# Side-chain swaps in a minibinder for a BetR N-terminal domain protein

The target was a transcription regulator BetR N-terminal domain-containing protein from Nocardioidaceae.

Target sequence, possibly a single domain: MLVGMNTFHAAAEAVAGEVRAEMARQRKTQAELATILGTTTATAGRRLDGSVPFDVVELCMVAGWLGTSPDRFTATLPTVAAS

Starting 77-residue minibinder: KKKISEEEYFEAYKEIDKLFEEKLPEIDEDDEELIEALTQIASYFKPLILSAYENGRDDEALDTVIKMAKKIFGEED

In silico complex, binder last:
């Protein structure tokens, strides 16, 4: 049980890290992310720091905004699994 | 767009369990780090399915979650 919760948060943080990295590459801001998600800058921040995981629809919206697919953000999970 | 039905939710949840269970025999049971990582991945996708159902998302959301899971569990082409 506790292992499952820790595992989920680690995955959520890895996905958030990929989103942050891509936003940095494209010089996108947290405020712009909040606009795309239809939420506040504070709520967008909690997604980006991994404390609240992106839901699947939010990932699709982010991917469309950044010109990629949601699979890009989860592709690093196999790397974590292989480490 | 059609909202996810209860049946679609259960089928998607079972699909994640199936992918995880099919992957486990392919790995060395002594490789604890890999087993934990696969558990992490399964633990990530099941809450996404539940959230999509509870939030009234459409079946496209489920397709996306399953597609992502298949890529990670090695069922992708």
């Amino acid at each position: 049980m506790l292992v499952g919760m820790n595992t989920f948060h680690a995955a959520a943080e890895a996905v958030a890290g990929e989103v942050r990295a891509e936003m940095a590459r494209q010089r996108k801001t947290q405020a712009e992310l909040a606009t795309i998600l239809g939420t506040t800058t504070a709520t967008a921040g909690r997604r980006l720091d991994g404390s609240v995981p992106f839901d699947v629809v939010e990932l699709c919206m982010v991917a469309g905004w950044l010109g990629t697919s949601p699979d890009r953000f989860t592709a690093t999970l196999p790397t974590v699994a292989a480490s | 767009k059609k909202k996810i039905s209860e049946e679609e939710y259960f089928e998607a949840y079972k699909e994640i369990d199936k992918l995880f269970e099919e992957k486990l025999p392919e790995i060395d049971e002594d490789d604890e780090e890999l087993i934990e990582a696969l558990t992490q991945i399964a633990s990530y996708f099941k809450p996404l399915i539940l959230s999509a159902y509870e939030n009234g998302r459409d079946d496209e959301a489920l397709d996306t979650v399953i597609k992502m899971a298949k890529k990670i569990f090695g069922e992708e082409d």

All structures and binding outcomes here are computed predictions, and none has been tested by experiment.

## 1. A61->Y

Binder A61 lay in helix 3. The starting design had no reliable placement on the target, so this alanine had no assignable partners.

What A61->Y produced was weaker predicted binding, and the starting design remained the incumbent. The variant could not be placed reliably either, leaving no contacts to explain the drop.

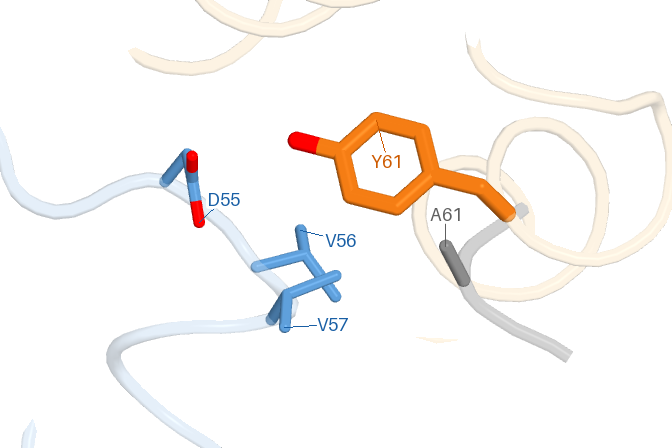
A61->Y near target D55, V56 and V57, with the old side chain gray, the new one orange and target residues blue. Throughout, dashed lines are the polar contacts of just the one model drawn; the description keeps to bonds found in a majority of the models.

## 2. I72->A

Binder I72, at the far end of helix 3, likewise had no known partners.

Versus the incumbent, the I72->A variant was predicted to be the stronger binder, and it took over. The binder now settled onto the target, although A72 made no consistent contact. Removing a branched side chain may have relieved crowding or let the helices sit differently, but the contacts did not reveal the cause.

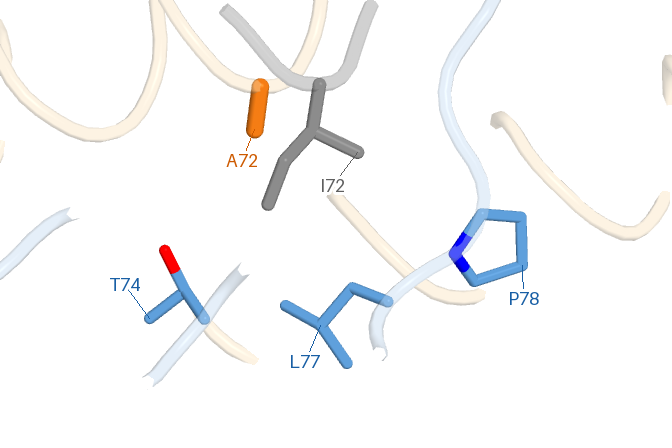
I72->A near target T74, L77 and P78.

## 3. L48->M + A61->V + V65->I

Binder L48, in helix 2, rested against target D55 and V56. In helix 3, A61 grazed target V56 and V57, while V65 leaned on target V56.

As I read the prediction, this trio was a loss for binding, and it was dropped. The variant had no dependable pose. All three swaps preserved nonpolar character, but reshaping so many side chains around one target valine may have spoiled the fit. None could be blamed individually.

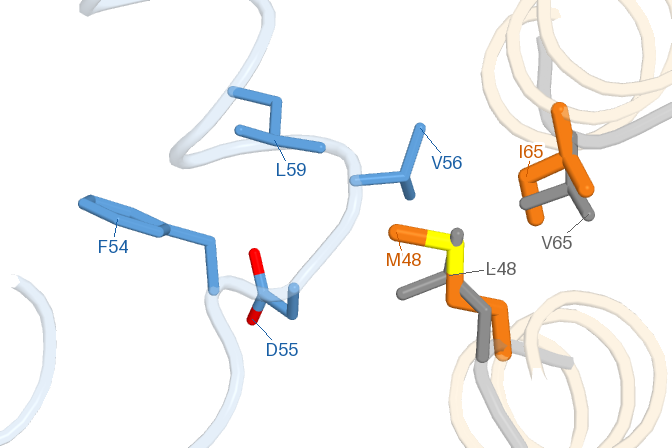
L48->M + V65->I near target F54, D55, V56 and L59.

## 4. L34->F + I41->L + A61->P

In binder helix 2, L34 had no lasting partner and I41 lay against target P78. Binder A61 still brushed target V56 and V57.

These swaps produced weaker modelled binding, so the incumbent stayed. Again the placement became uncertain. Proline was a natural suspect, since it lacks the backbone NH used in helical hydrogen bonds, but this design did not separate it from the other swaps.

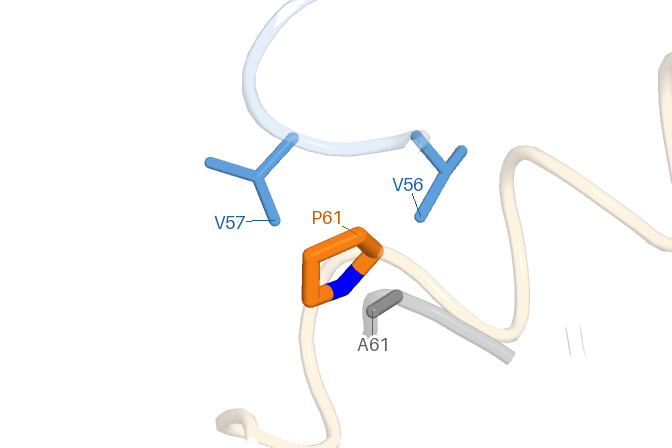
A61->P laid onto the earlier design's pose, near target V56 and V57.

## 5. F10->E + Q40->N

Binder F10, in helix 1, made no regular contact with the target. Q40, in helix 2, rested on target T7.

Against the incumbent, this variant was probably the stronger binder according to the prediction, and both swaps were kept. E10 stayed clear of the interface. N40 retained target T7 and added a hydrogen bond to the backbone of target L77, which binder F45 now also touched. The shorter amide may have been better positioned for that bond, though an indirect contribution from E10 remained possible.

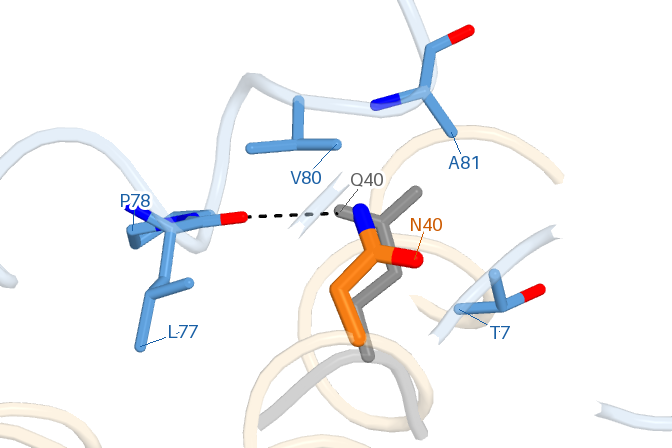
Q40->N near target T7, L77, P78, V80 and A81.

## 6. P47->F + R57->Y + E75->K

Binder P47, in helix 2, touched target F8. R57, in the following loop, formed a salt bridge with target D55 and lay against target V57. E75, in the binder's tail, had no stable partner.

To my eye, the set was a predicted gain for binding, and it became the incumbent. F47 reached both target F8 and P53. Y57 replaced the salt bridge with a hydrogen bond to target D55 and packed against target D55, V56 and V57. K75 made no steady contact.

Helix 2 also exchanged partners. Binder L38 gained target P78 as A37 lost it, I41 gained target L77, S43 moved from target T7 to F8, and N40 lost its backbone hydrogen bond. The two rings plausibly covered more nonpolar surface, with tyrosine still offering the aspartate a polar partner, but the credit belonged to the group.

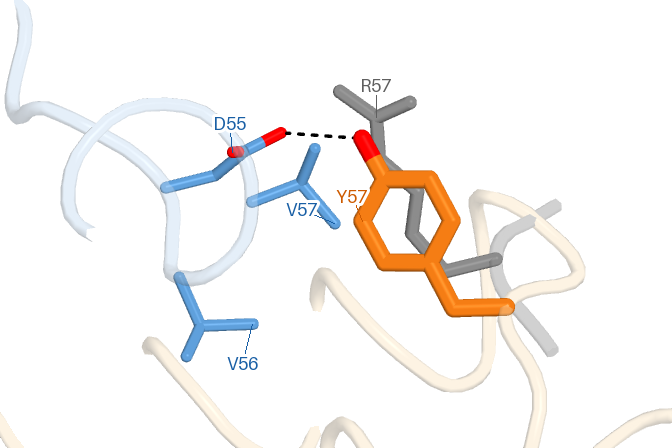
R57->Y near target D55, V56 and V57.

## 7. S43->G + A61->Y + V65->I

Binder S43, in helix 2, sat against target F8. A61 only skimmed target V56, while V65 packed against it.

What these swaps produced was tighter predicted binding, and all three were carried forward. Y61 spread across target V56, V57 and C60, and I65 kept target V56. G43 lightly touched target T7 and F8. Binder N40 gained packing against target F8 and a hydrogen bond to its backbone.

Glycine may have let helix 2 approach more closely while the larger residues filled space along helix 3. A61->Y and V65->I had each appeared in a rejected design, so their value seemed to depend on the surrounding sequence. Tyrosine, in particular, now entered a binder that already had a settled pose.

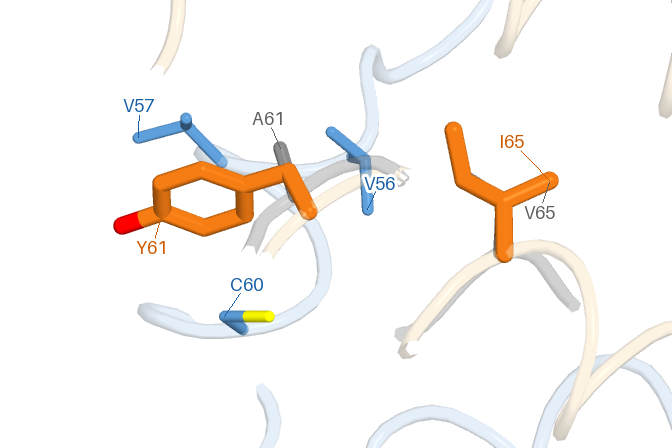
A61->Y + V65->I near target V56, V57 and C60.

## 8. F47->Y + L48->V + I65->Y

Binder F47 lay against target F8 and P53, L48 against target D55, and I65 against target V56.

Versus the incumbent, this variant was computed to be a much weaker binder and was discarded. No trustworthy pose remained. Valine may have been too short at position 48, or tyrosine too bulky at 65, but the effects were entangled.

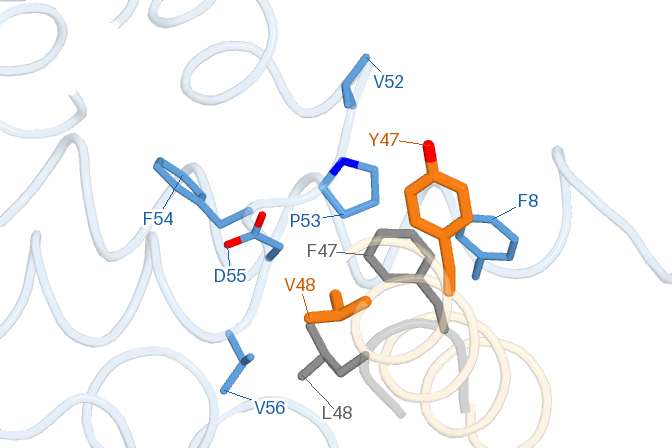
F47->Y + L48->V near target F8, V52, P53, F54, D55 and V56.

## 9. K1->S + F47->Y + A72->L

Binder K1, at the flexible N-terminus, had no persistent partner. F47 touched target F8 and P53, and A72 just reached target T74, A75 and P78.

The way I saw it, this set was roughly a non-event for predicted binding, and the incumbent stood. S1 stayed away from the target, Y47 kept both of phenylalanine's partners, and L72 packed against target A75 and P78. Binder N40 lost its packing and hydrogen bond with target F8, so gains and losses may have cancelled.

Tyrosine was evidently tolerable at 47, which shifted suspicion for design 8 toward positions 48 and 65. Leucine's acceptance at 72 also suggested that size alone did not explain design 2.

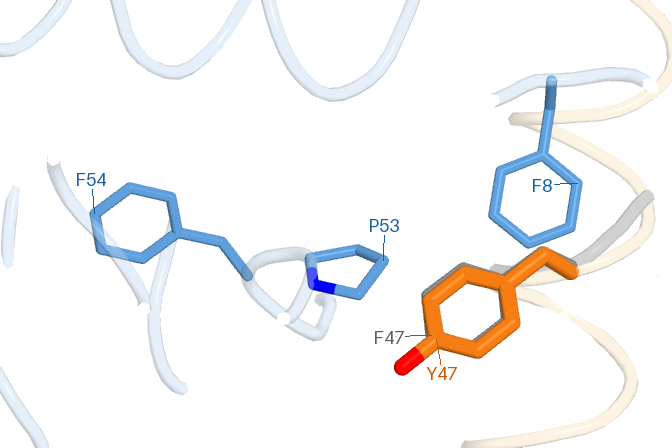
F47->Y near target F8, P53 and F54.

## 10. I65->L

Binder I65 packed against target V56 from helix 3.

What I65->L produced was far weaker modelled binding, and isoleucine was retained. L65 still touched target V56, but binder Y57 lost its packing on target D55 and V56, and N40 lost its hydrogen bond to the backbone of target F8. Leucine has the same size as isoleucine but branches one carbon farther from the backbone. That difference in shape probably shifted the binder enough to loosen other contacts.

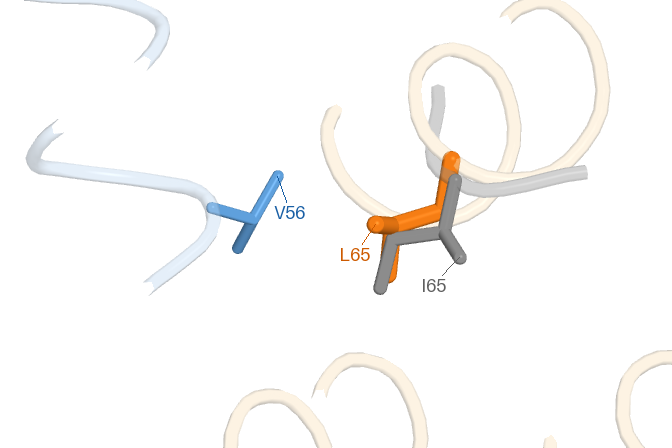
I65->L near target V56.

## 11. Y44->H

Binder Y44, in the middle of helix 2, nestled against target F8, A11, A12 and V15.

Beside the incumbent, the Y44->H variant was predicted to be a far weaker binder and was set aside. It no longer docked convincingly. Histidine is smaller and more polar than tyrosine, and likely could not cover this nonpolar face of the target helix. So large an effect from one swap suggested that Y44 was an anchor.

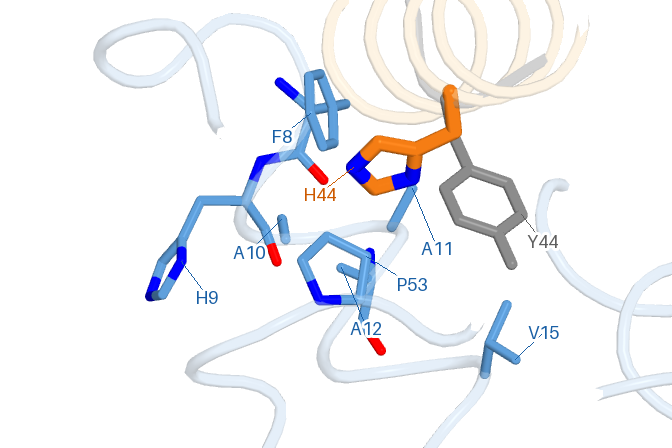
Y44->H laid onto the earlier design's pose, near target F8, H9, A10, A11, A12, V15 and P53.

## 12. A72->R

Binder A72 made only glancing contact with target T74, A75 and P78.

In my reading, A72->R was a loss for predicted binding, so alanine stayed. R72 packed against target T74 and A75 and hydrogen-bonded to the T74 backbone. However, binder L38 lost target P78, and F45 lost target T74. The long, charged side chain apparently made its own contacts at the expense of helix 2, showing that an added hydrogen bond need not pay for itself.

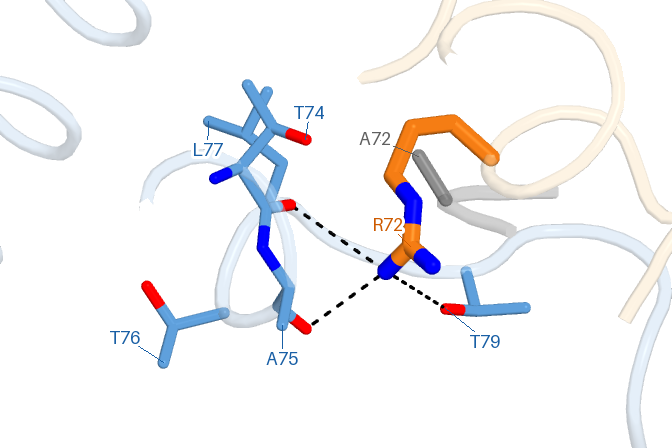
A72->R near target T74, A75, T76, L77 and T79.

## 13. G43->Y + Y44->L + I65->F

Binder G43 brushed target T7 and F8, Y44 covered target F8, A11, A12 and V15, and I65 met target V56.

The combination produced much weaker computed binding and was not kept. Its position on the target was unresolved. It removed the apparent anchor ring and added rings where smaller residues had fitted, any of which could have disrupted docking.

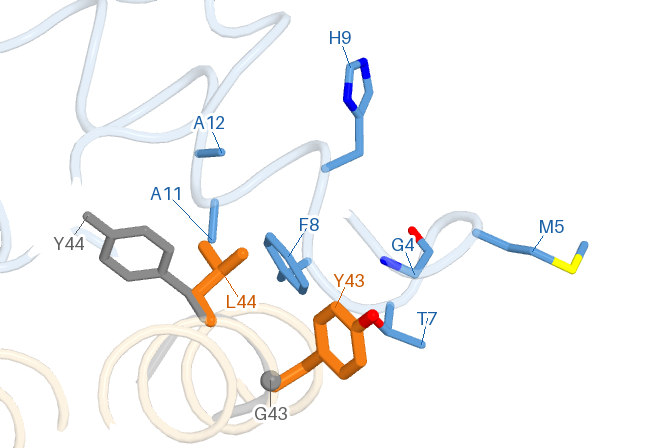
Y44->L + G43->Y laid onto the earlier design's pose, near target G4, M5, T7, F8, H9, A11 and A12.

## 14. I41->W + Y44->L + I65->V

Binder I41 rested on target L77 and P78. Y44 still held the patch from target F8 to V15, and I65 touched target V56.

Versus the incumbent, this variant was expected to bind far more weakly, and it was rejected. It yielded no credible pose. Valine at 65 had supported docking earlier, so I suspected the missing ring at 44 or crowding by tryptophan at 41, though neither was isolated.

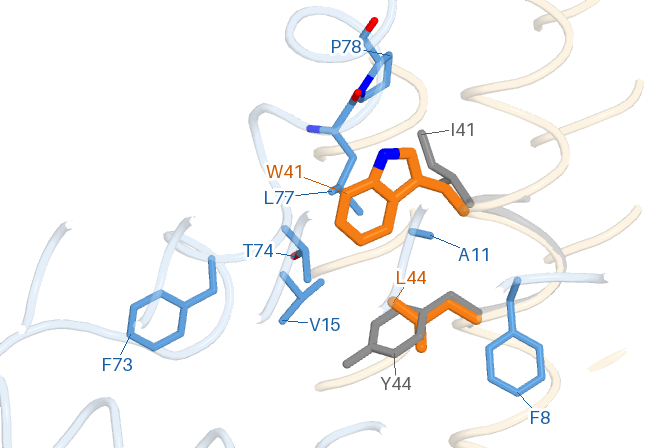
Y44->L + I41->W laid onto the earlier design's pose, near target F8, A11, V15, F73, T74, L77 and P78.

## 15. L38->M + I65->K

Binder L38, early in helix 2, lay against target P78, and I65 against target V56.

I took this pair as a large loss for predicted binding, and the incumbent held. The binder could not be located with confidence. Lysine would have brought a charge to a nonpolar contact already sensitive to shape, making it the likelier cause, although methionine was not cleared.

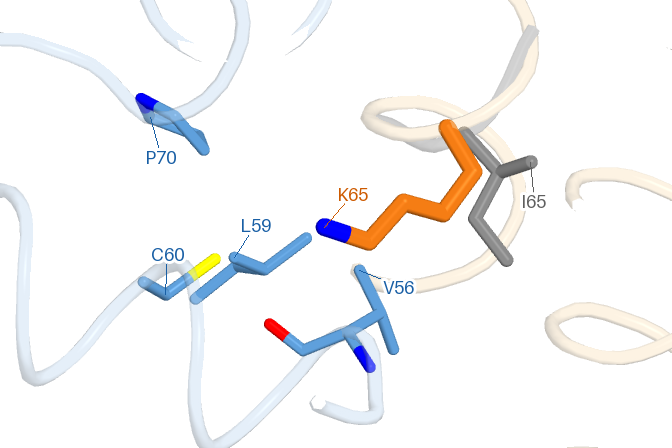
I65->K laid onto the earlier design's pose, near target V56, L59, C60 and P70.

## 16. I41->L

Binder I41 packed against target L77 and P78 from helix 2.

What I41->L produced was tighter predicted binding, and the variant became the incumbent. L41 kept both partners, while binder L48 regained target V56. Leucine's branching may have seated helix 2 more comfortably. The same swap had been in rejected design 4, with different companions and an earlier background. Here it stood alone and helped, whereas the identical exchange at 65 had been costly.

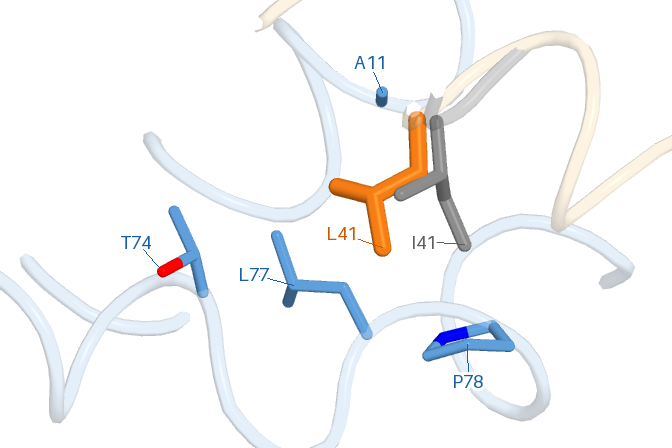
I41->L near target A11, T74, L77 and P78.

## What the predictions favored for this target

Design 16 was the best overall, with a confidently modelled interface and far stronger predicted binding than the start. It carried F10->E + Q40->N + I41->L + S43->G + P47->F + R57->Y + A61->Y + V65->I + I72->A + E75->K.

Final sequence: KKKISEEEYEEAYKEIDKLFEEKLPEIDEDDEELIEALTNLAGYFKFLILSAYENGYDDEYLDTIIKMAKKAFGKED

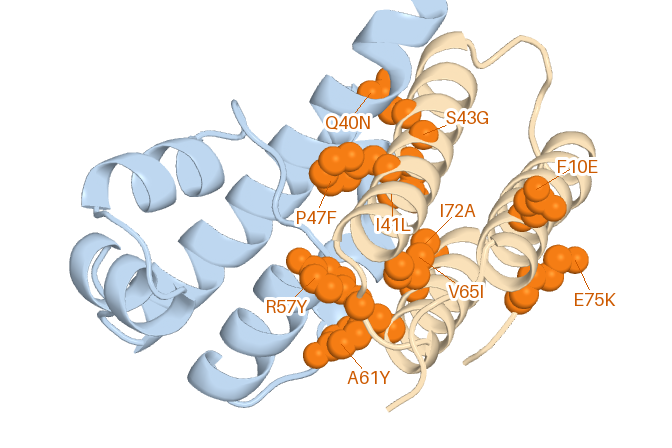
The final complex, with the target pale blue, the binder pale orange and side chains that differ from the start as orange spheres.

Along binder helix 2, the predictions favored a large aromatic residue at 44. Y44 covered target F8, A11, A12 and V15 and, in the final complex, hydrogen-bonded to the backbone of target F54. Beside it, phenylalanine or tyrosine at 47 suited target F8 and P53. The favored design had glycine at 43 and a short amide at 40, which finally bonded to the backbone of target H9 and A10. Leucine was preferred at 41 against target L77 and P78, supported by binder A37 and L38 on target P78 and F45 on target T74.

Around target V56, the predictions favored closely fitted, largely nonpolar packing from binder L48, Y57, Y61, T64 and I65, with the Y57 hydroxyl serving target D55. Farther along helix 3, binder M68 lay on target P70, D71 and T74, and binder K71 formed a salt bridge with target D71. Alanine sufficed at binder position 72.

The predictions argued against losing tyrosine at 44, replacing isoleucine at 65 even with leucine, and putting arginine at 72. Proline at 61 and large rings at 41 or 43 were also suspect, though they were tried only alongside other swaps.